# Fitting a nanobody to an acidic helical surface

A surface that mixes negative charges with exposed hydrophobic side chains sets a binder two tasks. It must cover the oily parts, and it must avoid stripping water from carboxylates without offering them a partner. Our target, an acyl carrier protein from the Terrabacteria group, presents such a surface. Every structure and binding outcome here is a computational prediction, with no experimental measurement behind it.

Target sequence: MFEKVRTMLLEYVDVDPRTITPETEFLKDLKVTSYDILTMVGELEDEFGIHISDDELKDMLTVGDLAKYLSENV

Starting nanobody: QVQLQESGGGLVQAGGSLRLSCAAAGRSVSEFVMGWFRQAPGKEREFVGTMRAKGGRTYYADSVKGRFIISRDNAKNTVYLQMNSLKPEDTAVYYCAARDLSVKRKREGDYWGQGTQVTVSS

A model of the two together, with the target as the first chain:
């Protein structure tokens, strides 16, 4: 799932893909906005037919957090 | 291409309510991830909330959650921001945004309105 999330992030930011790691923080390290994150999450929910609660989203600070969630729930 | 026009701003006392409209022309609001932002004097633009294209699920910034409600009227091609329990801290220019998911570089598919002023007096 990490590779999937990394590929999606490259649609929002123009960075070297190798600089994106599981420890990378969405807001702090990538300069993505809440608008970007929520757009991406919505696309993931639609693709996989899942629902990510607001409480679950609050716990997802890093790329690895989202990738772990997807691995456990898809 | 889509053009966005905000309206409904004004002066309101603290504790009051106000409803902003974002009328779209050119394309349907249901094609976009719609967003509301605000910018207070001397501050950076702040995310307020968003509504998904499919299904219309909404998300809000913590500072407005429980007080602000985004809704959509497809027949009028308009998105609304209902603002309740307004505080002086909510004083800002409010902007409507539309994000086109069909664009490969997502930020390049963003459209912005001109903004509408909301002033909340204490």
């Amino acid at each position: 799932m990490f590779e999937k999330v990394r590929t999606m992030l490259l649609e929002y930011v123009d960075v070297d893909p190798r600089t994106i790691t599981p420890e990378t923080e969405f807001l702090k390290d990538l300069k993505v906005t809440s608008y970007d994150i929520l757009t991406m999450v919505g696309e993931l929910e639609d693709e996989f037919g899942i629902h990510i609660s607001d409480d679950e989203l609050k716990d997802m600070l890093t790329v690895g957090d989202l990738a772990k969630y997807l691995s456990e729930n898809v | 291409q889509v053009q966005l026009q905000e309206s409904g701003g004004g002066l309101v006392q603290a504790g009051g309510s106000l409803r902003l409209s974002c009328a779209a022309a050119g394309r349907s609001v249901s094609e976009f991830v719609m967003g509301w932002f605000r910018q207070a004097p001397g501050k950076e633009r702040e995310f307020v909330g968003t509504m998904r294209a499919k299904g219309g699920r909404t998300y809000y910034a913590d500072s407005v959650k429980g007080r602000f409600i985004i809704s959509r009227d497809n027949a009028k091609n308009t998105v609304y921001l209902q603002m309740n329990s307004l505080k002086p801290e909510d004083t800002a220019v409010y902007y409507c945004a539309a994000r086109d998911l069909s664009v490969k570089r997502k930020r390049e598919g963003d459209y912005w309105g001109q903004g509408t002023q909301v002033t909340v007096s204490s």

Numbering runs sequentially along each chain and follows no antibody scheme. At the start, the nanobody's Val33, Phe37, Phe47 and Thr50 surround target Tyr35, while its Arg52, Arg57 and Arg99 pair with target acids. Each trial mutates the nanobody's best design so far, called the parent sequence.

## Trial 1: tyrosine in place of Arg57, asparagine in place of Tyr59

The pair outperforms the starting design in silico. Arg57, in the CDR2 loop, gives up salt bridges to target Glu45 and Asp54. As the pose shifts, Tyr57 lies against target Leu38, Asp54, Leu57 and Lys58, covering both leucines that Tyr59 used to touch. The smaller Asn59 hydrogen-bonds to target Ser34, and nanobody Arg52 now bridges both acids. This division of labor may explain the gain, and both mutations enter the parent sequence.

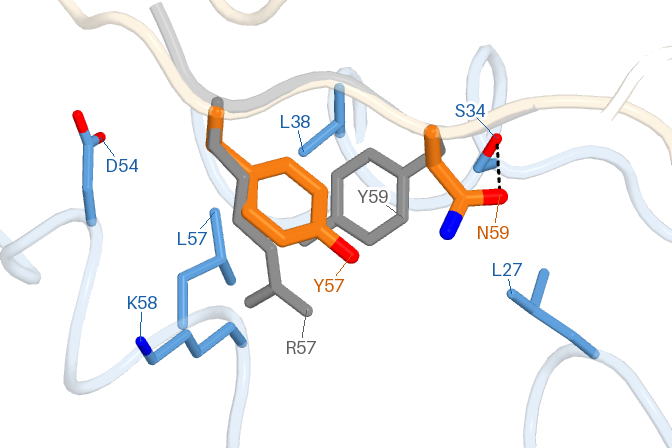
Tyr57 and Asn59 near target Ser34, Leu38 and Leu57, with the old binder laid onto the new pose; old side chains are gray, new ones orange and target residues blue. Here and below, any dashes link polar atoms that lie close in one sampled model; some don't hold up in repeat predictions, and the text doesn't count them.

## Trial 2: glycine in place of Arg52, methionine in place of Arg99

Computed binding drops sharply, and the model finds no reliable pose. In the parent sequence, Arg52 pairs with target Glu45 and Asp54, and Arg99 in CDR3 pairs with target Asp36. Neither replacement carries a charge, so two electrostatic anchors probably vanish together.

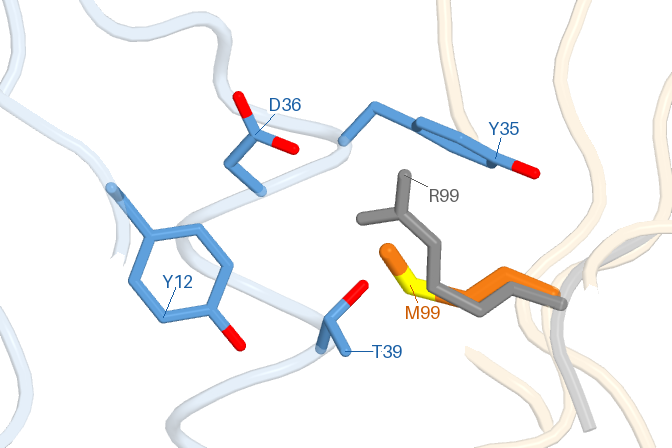
Met99, laid onto the earlier pose, near target Tyr35, Asp36 and Thr39.

## Trial 3: arginine in place of Tyr57, proline in place of Leu101, arginine in place of Lys106

The calculation strongly disfavors this variant and cannot place it with confidence. It removes the ring covering the target's leucines and puts a rigid proline where Leu101 met target Thr39 and Gly42. Arg106 keeps the charge that paired with target Glu11 and Glu43, making it the least obvious suspect.

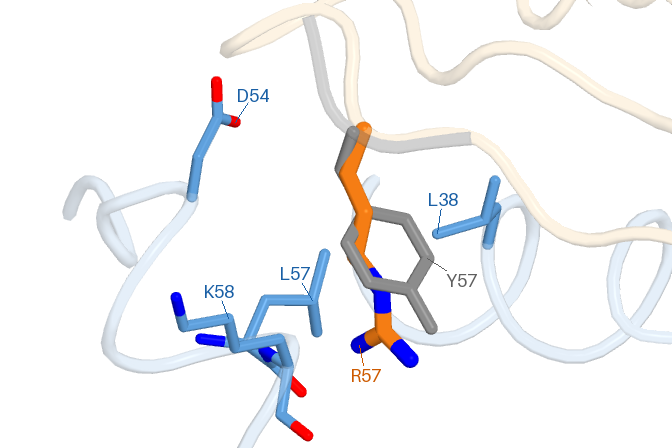
Arg57, laid onto the earlier pose, beside target Leu38, Asp54 and Leu57.

## Trial 4: phenylalanine in place of Tyr57, valine in place of Asn59

This design is inferior by the score. Phe57 preserves the tyrosine's contacts. Val59 still touches target Ser34 but has no polar group to accept or donate a hydrogen bond, and that lost bond is the likelier cost.

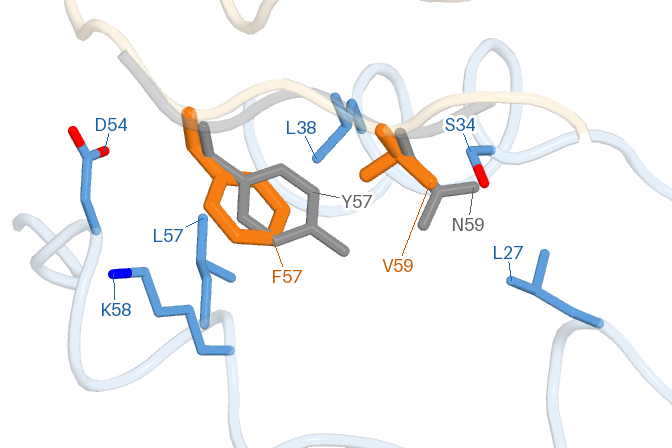
Phe57 and Val59 with target Ser34, Leu38 and Leu57.

## Trial 5: arginine in place of Thr50, alanine in place of Gly55, phenylalanine in place of Tyr57

By the model, this variant is far less likely to bind. Arg50 still meets target Tyr35 and Leu38 but loses Ser34, and Ala55 makes no lasting contact. The pose moves, leaving Phe57 on target His51, away from the leucines. Since phenylalanine stayed in place in trial 4, crowding by the long arginine is a plausible cause.

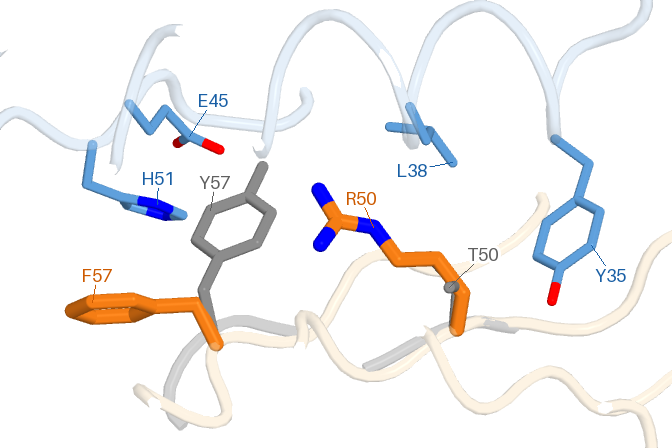
Arg50 and Phe57 near target Tyr35, Leu38 and His51, with the old binder laid onto the new pose.

## Trial 6: isoleucine in place of Met34, asparagine in place of Arg52, proline in place of Asn59

The trio underperforms badly in silico. Asn52 offers target Asp54 a hydrogen bond where arginine made two salt bridges. Pro59 touches target Ser34 without bonding to it, and nanobody Gly56 and Tyr57 lose their backbone bonds to Asp54. Ile34, like the methionine, only grazes target Tyr35, so the damage probably lies in CDR2.

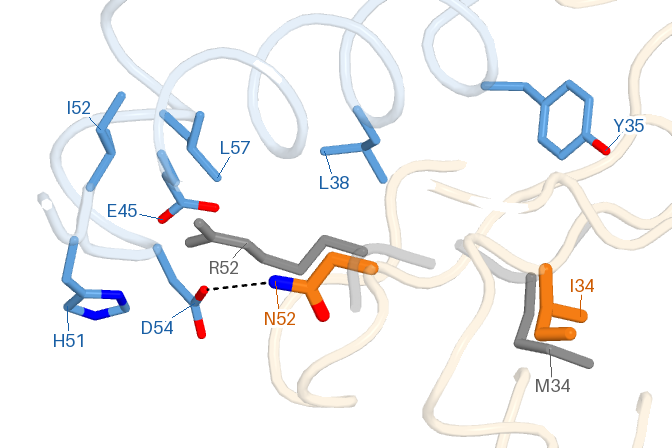
Asn52 and Ile34 with target Tyr35, Glu45 and Asp54.

## Trial 7: leucine in place of Val33, glutamine in place of Asn59

Computed binding goes down. Leu33, in CDR1, adds target Thr39 to valine's contacts with Tyr35 and Leu38, but nanobody Thr50 loses touch with Leu38. Gln59 makes no hydrogen bond to target Ser34, which suggests that an amide needs the right reach as well as the right chemistry.

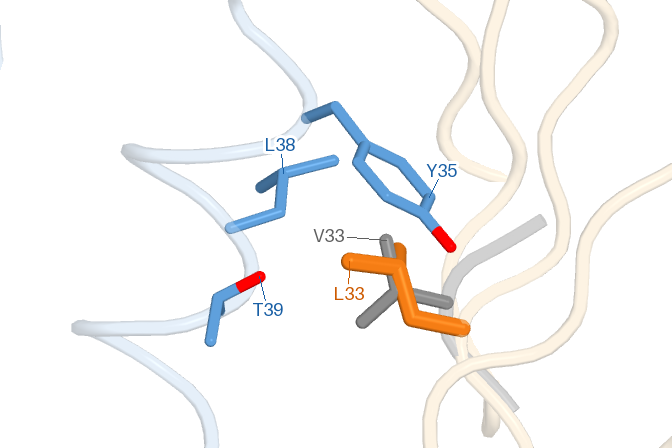
Leu33 beside target Tyr35, Leu38 and Thr39.

## Trial 8: asparagine in place of Val33, valine in place of Lys106

The score is essentially unchanged, and the parent sequence stays. Asn33 keeps target Leu38 but lets go of Tyr35, while Val106 forfeits the salt bridges to target Glu11 and Glu43. Those bridges may be worth little, as is common for charge pairs exposed to water.

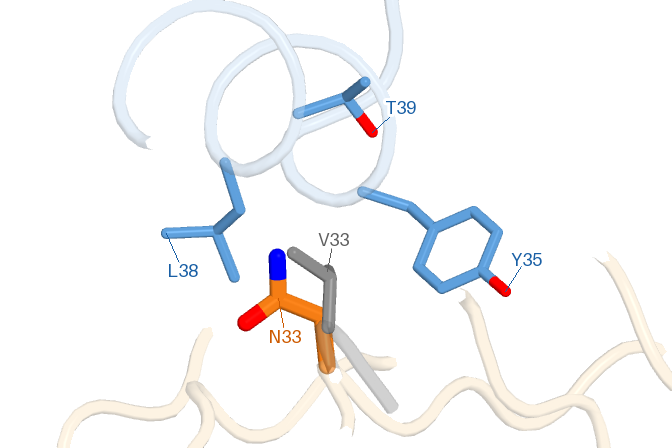
Asn33 beside target Tyr35, Leu38 and Thr39.

## Trial 9: tyrosine in place of Met34, lysine in place of Arg52, proline in place of Leu101

This combination is far inferior by the score. Lys52 keeps target Glu45 and both leucines but misses Asp54 and the Ile52 backbone, perhaps because one ammonium group cannot span as many partners as arginine's guanidinium. Pro101 loses target Thr39 and may share the blame, while Tyr34 hardly meets the target.

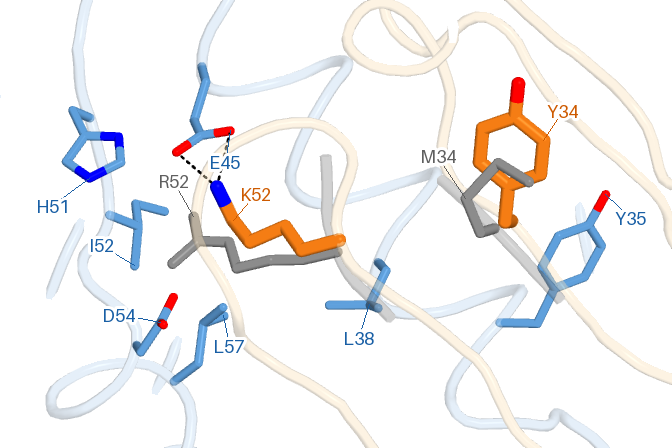
Lys52 and Tyr34 with target Tyr35, Glu45 and Asp54.

## Trial 10: arginine in place of Gly35, glycine in place of Arg52

Predicted binding falls steeply, with no dependable pose. Gly52 has no side chain to reach the target's acids. Nanobody Gly35 sits at the edge of target Tyr35, where a bulky arginine may simply not fit.

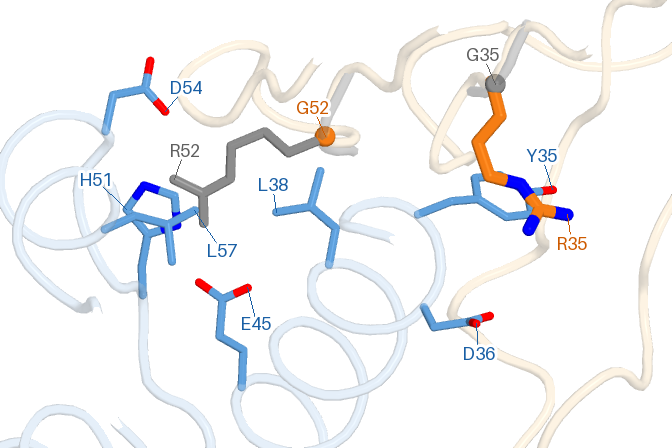
Gly52 and Arg35, laid onto the earlier pose, near target Tyr35, Glu45 and Asp54.

## Trial 11: aspartate in place of Val33, proline in place of Lys54, arginine in place of Tyr57

The calculation disfavors these mutations by a wide margin. In a shifted pose, Arg57 bridges to target Glu45 but abandons the leucines, and Pro54 merely brushes target Asp46. Asp33 trades packing on target Tyr35 and Leu38 for a backbone hydrogen bond. The new polar contacts apparently do not repay the lost hydrophobic cover.

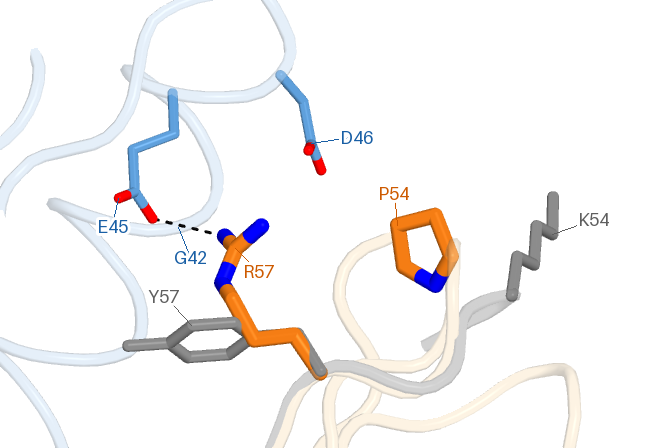
Arg57 and Pro54 near target Glu45 and Asp46, with the old binder laid onto the new pose.

## Trial 12: serine in place of Thr50, isoleucine in place of Ser102

Computed binding goes up, and both mutations join the parent sequence. Ser50 gives up target Leu38, stays against Tyr35 and gains a hydrogen bond to Ser34. Losing threonine's methyl group may free the hydroxyl to turn toward that partner. Position 102 has no stable target contact before or after, so contacts cannot tell us what isoleucine adds.

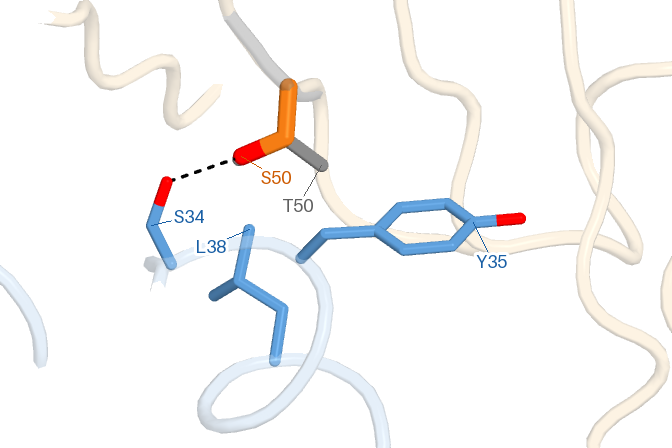
Ser50 with target Ser34, Tyr35 and Leu38.

## Trial 13: aspartate in place of Val33, arginine in place of Tyr57, tyrosine in place of Asn59

The variant is much less likely to bind, by the model. Arg57 and Tyr59 largely recover their starting contacts, including arginine's salt bridges, and the pose shifts. Both Ser50 and position 59 lose their hydrogen bonds to target Ser34, while Asp33 again sheds valine's packing. Extra salt bridges seem a poor substitute.

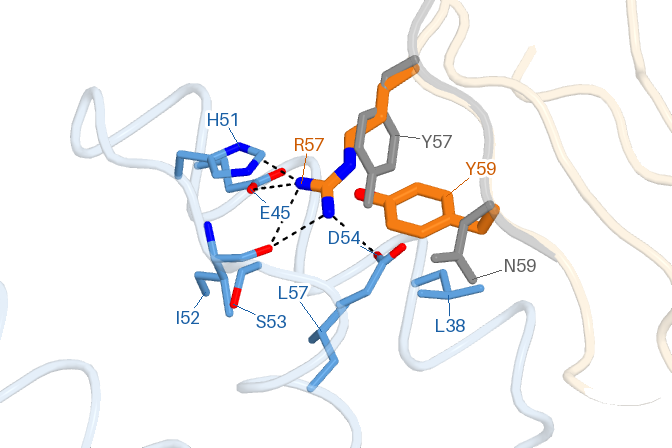
Arg57 and Tyr59 near target Leu38, Glu45 and Asp54, with the old binder laid onto the new pose.

## Trial 14: phenylalanine in place of Gly55, leucine in place of Tyr57, lysine in place of Arg99

This set underperforms severely in silico and yields no trustworthy pose. Phe55 adds bulk beside target Asp54, the nanobody's new Leu57 offers less surface than a ring, and Lys99 may not reproduce arginine's bonds to target Asp36 and Thr39. Any of the three could be responsible.

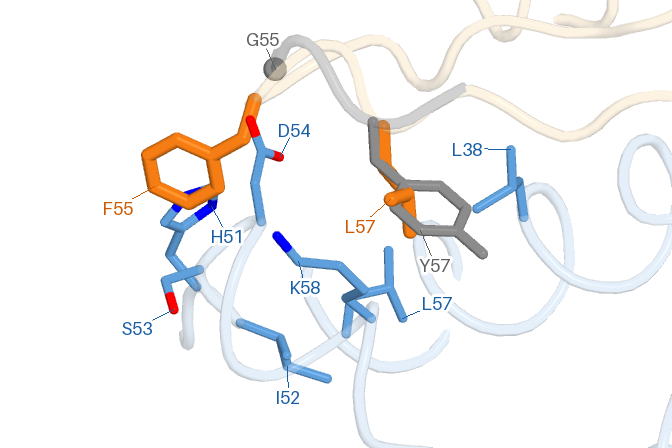
Nanobody Leu57 and Phe55, laid onto the earlier pose, near target Leu38, His51 and Asp54.

## Trial 15: phenylalanine in place of Leu101, tyrosine in place of Asp110

The calculation rates this about level with the parent sequence, which is retained. Phe101 extends leucine's contacts to target Glu43, and Tyr110 loses aspartate's faint touch on target Tyr35. Neighboring CDR3 residues gain contacts, but Arg99 loses its bonds to target Asp36 and Thr39. The gains and losses may cancel.

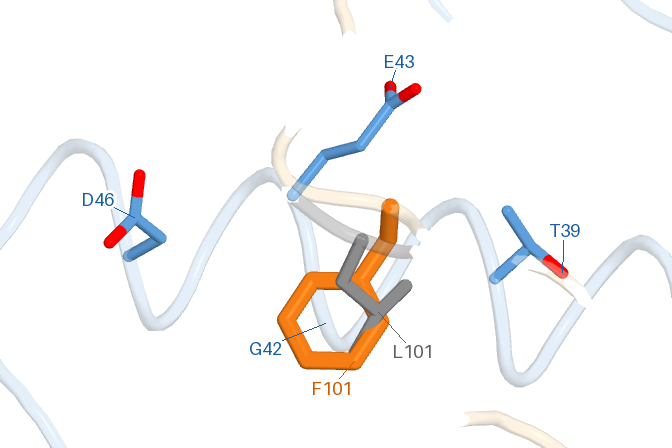
Phe101 over target Thr39, Gly42 and Glu43.

## Trial 16: glutamine in place of Arg52, serine in place of Gly55, glycine in place of Ala97

The result is heavily disfavored by the calculation. Neutral Gln52 hydrogen-bonds to the backbone of target Leu38 and replaces neither salt bridge. The pose shifts, taking nanobody Phe47 off target Tyr35. Ser55 and Gly97 make only glancing contact, so the missing arginine is the leading suspect.

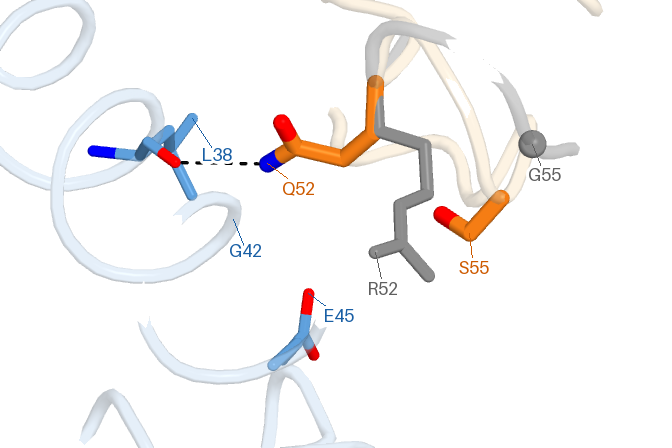
Gln52 and Ser55 near target Leu38, Gly42 and Glu45, with the old binder laid onto the new pose.

## Trial 17: asparagine in place of Gly56, tyrosine in place of Leu101, alanine in place of Val103

This variant is superior by the score and becomes the parent sequence. Asn56 keeps the backbone bond to target Asp54, Tyr101 covers target Thr39 and Gly42 as leucine did, and Ala103 just reaches target Glu43. Nanobody Asp110 settles against target Tyr35, while Arg99 loses its bond to Thr39. A flat ring may suit the helix surface at Gly42, but these small changes do not clearly explain the gain.

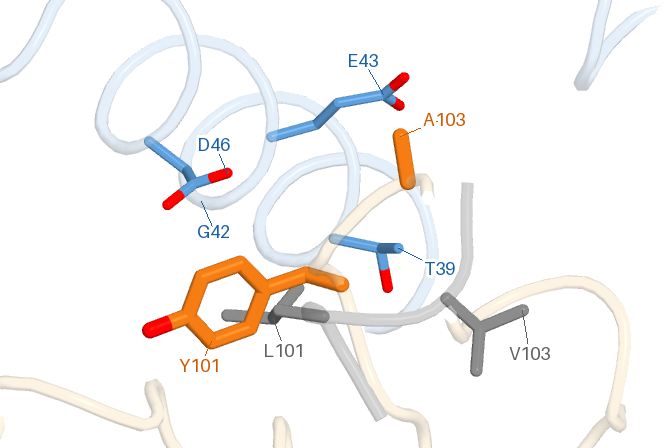
Tyr101 and Ala103 near target Thr39, Gly42 and Glu43.

## Trial 18: glycine in place of Ser50, glutamate in place of Asp110

The pair underperforms in silico. Gly50 loses serine's packing on target Tyr35 and its hydrogen bond to Ser34, and nanobody Asn59 loses its Ser34 bond too. Glu110 gains a hydrogen bond to Tyr35, which apparently does not compensate.

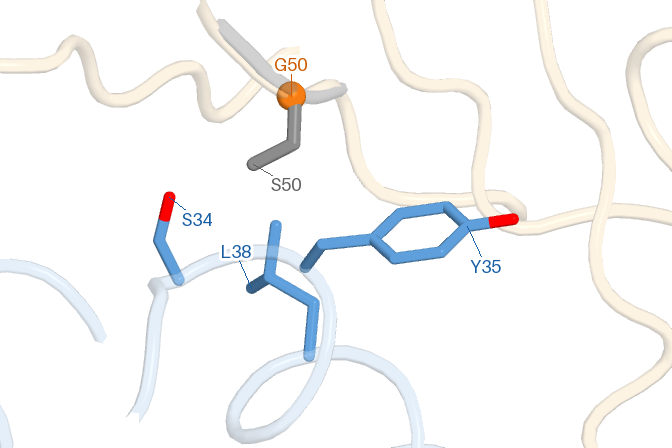
Gly50 beside target Ser34, Tyr35 and Leu38.

## Trial 19: glycine in place of Asn56, arginine in place of Tyr57

Computed binding goes down a long way. Arg57 touches only target Asp54, both positions lose their backbone bonds to it, and nanobody Asn59 no longer bonds to target Ser34. Glycine at 56 served in earlier parent sequences, so losing the ring is the more probable cause.

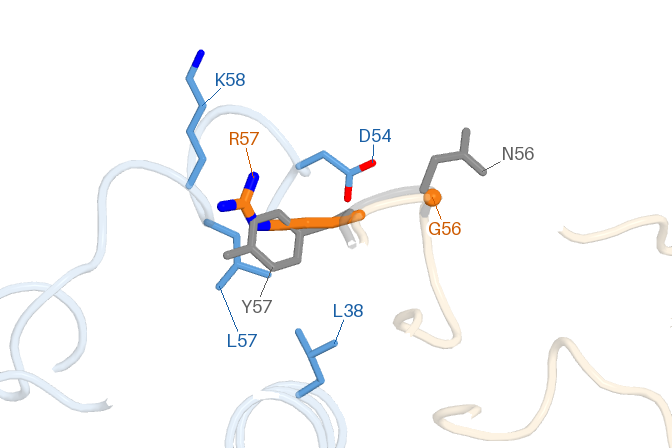
Arg57 and Gly56 near target Leu38, Asp54 and Leu57.

## What this target wants

The best design comes from trial 17 and carries Ser50, Asn56, Tyr57, Asn59, Tyr101, Ile102 and Ala103. It is far superior to the start by the score, and its interface is predicted with confidence.

Final nanobody: QVQLQESGGGLVQAGGSLRLSCAAAGRSVSEFVMGWFRQAPGKEREFVGSMRAKGNYTNYADSVKGRFIISRDNAKNTVYLQMNSLKPEDTAVYYCAARDYIAKRKREGDYWGQGTQVTVSS

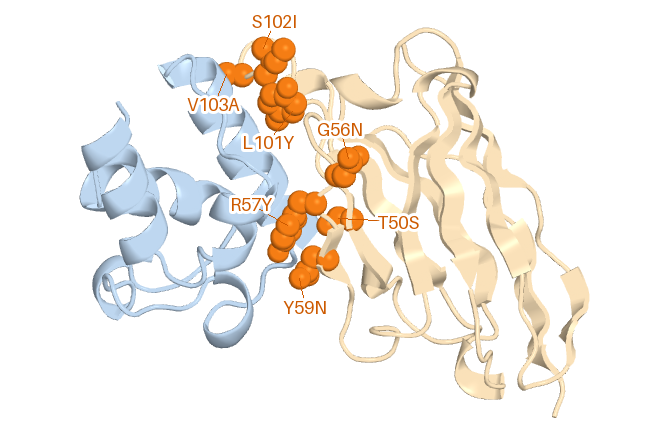
The final complex, with the target pale blue, the binder pale orange and the side chains that differ from the start as orange spheres.

Mutations always came in groups, so preferences at single positions are inferences. The predictions favor hydrophobic cover for target Tyr35, supplied by nanobody Val33, Phe37 and Phe47, and an aromatic ring at nanobody position 57 across target Leu38 and Leu57. They favor short polar side chains, Ser50 and Asn59, that hydrogen-bond to target Ser34. Nanobody position 101 accepts leucine or a ring over target Thr39 and Gly42.

Positive charge seems most useful at nanobody Arg52, which spans target Glu45 and Asp54, and probably at Arg99, beside target Tyr35 and Asp36. Nanobody Lys106 appears more dispensable.

The predictions disfavor every variant that replaces Arg52, Arg99 or Asn59, or returns arginine to 57. They also argue against arginine or glycine at 50, aspartate at 33 and proline at 101. Acidic as this surface is, the model prefers a few well-placed arginines, with rings and small hydrogen-bonding side chains fitted around them.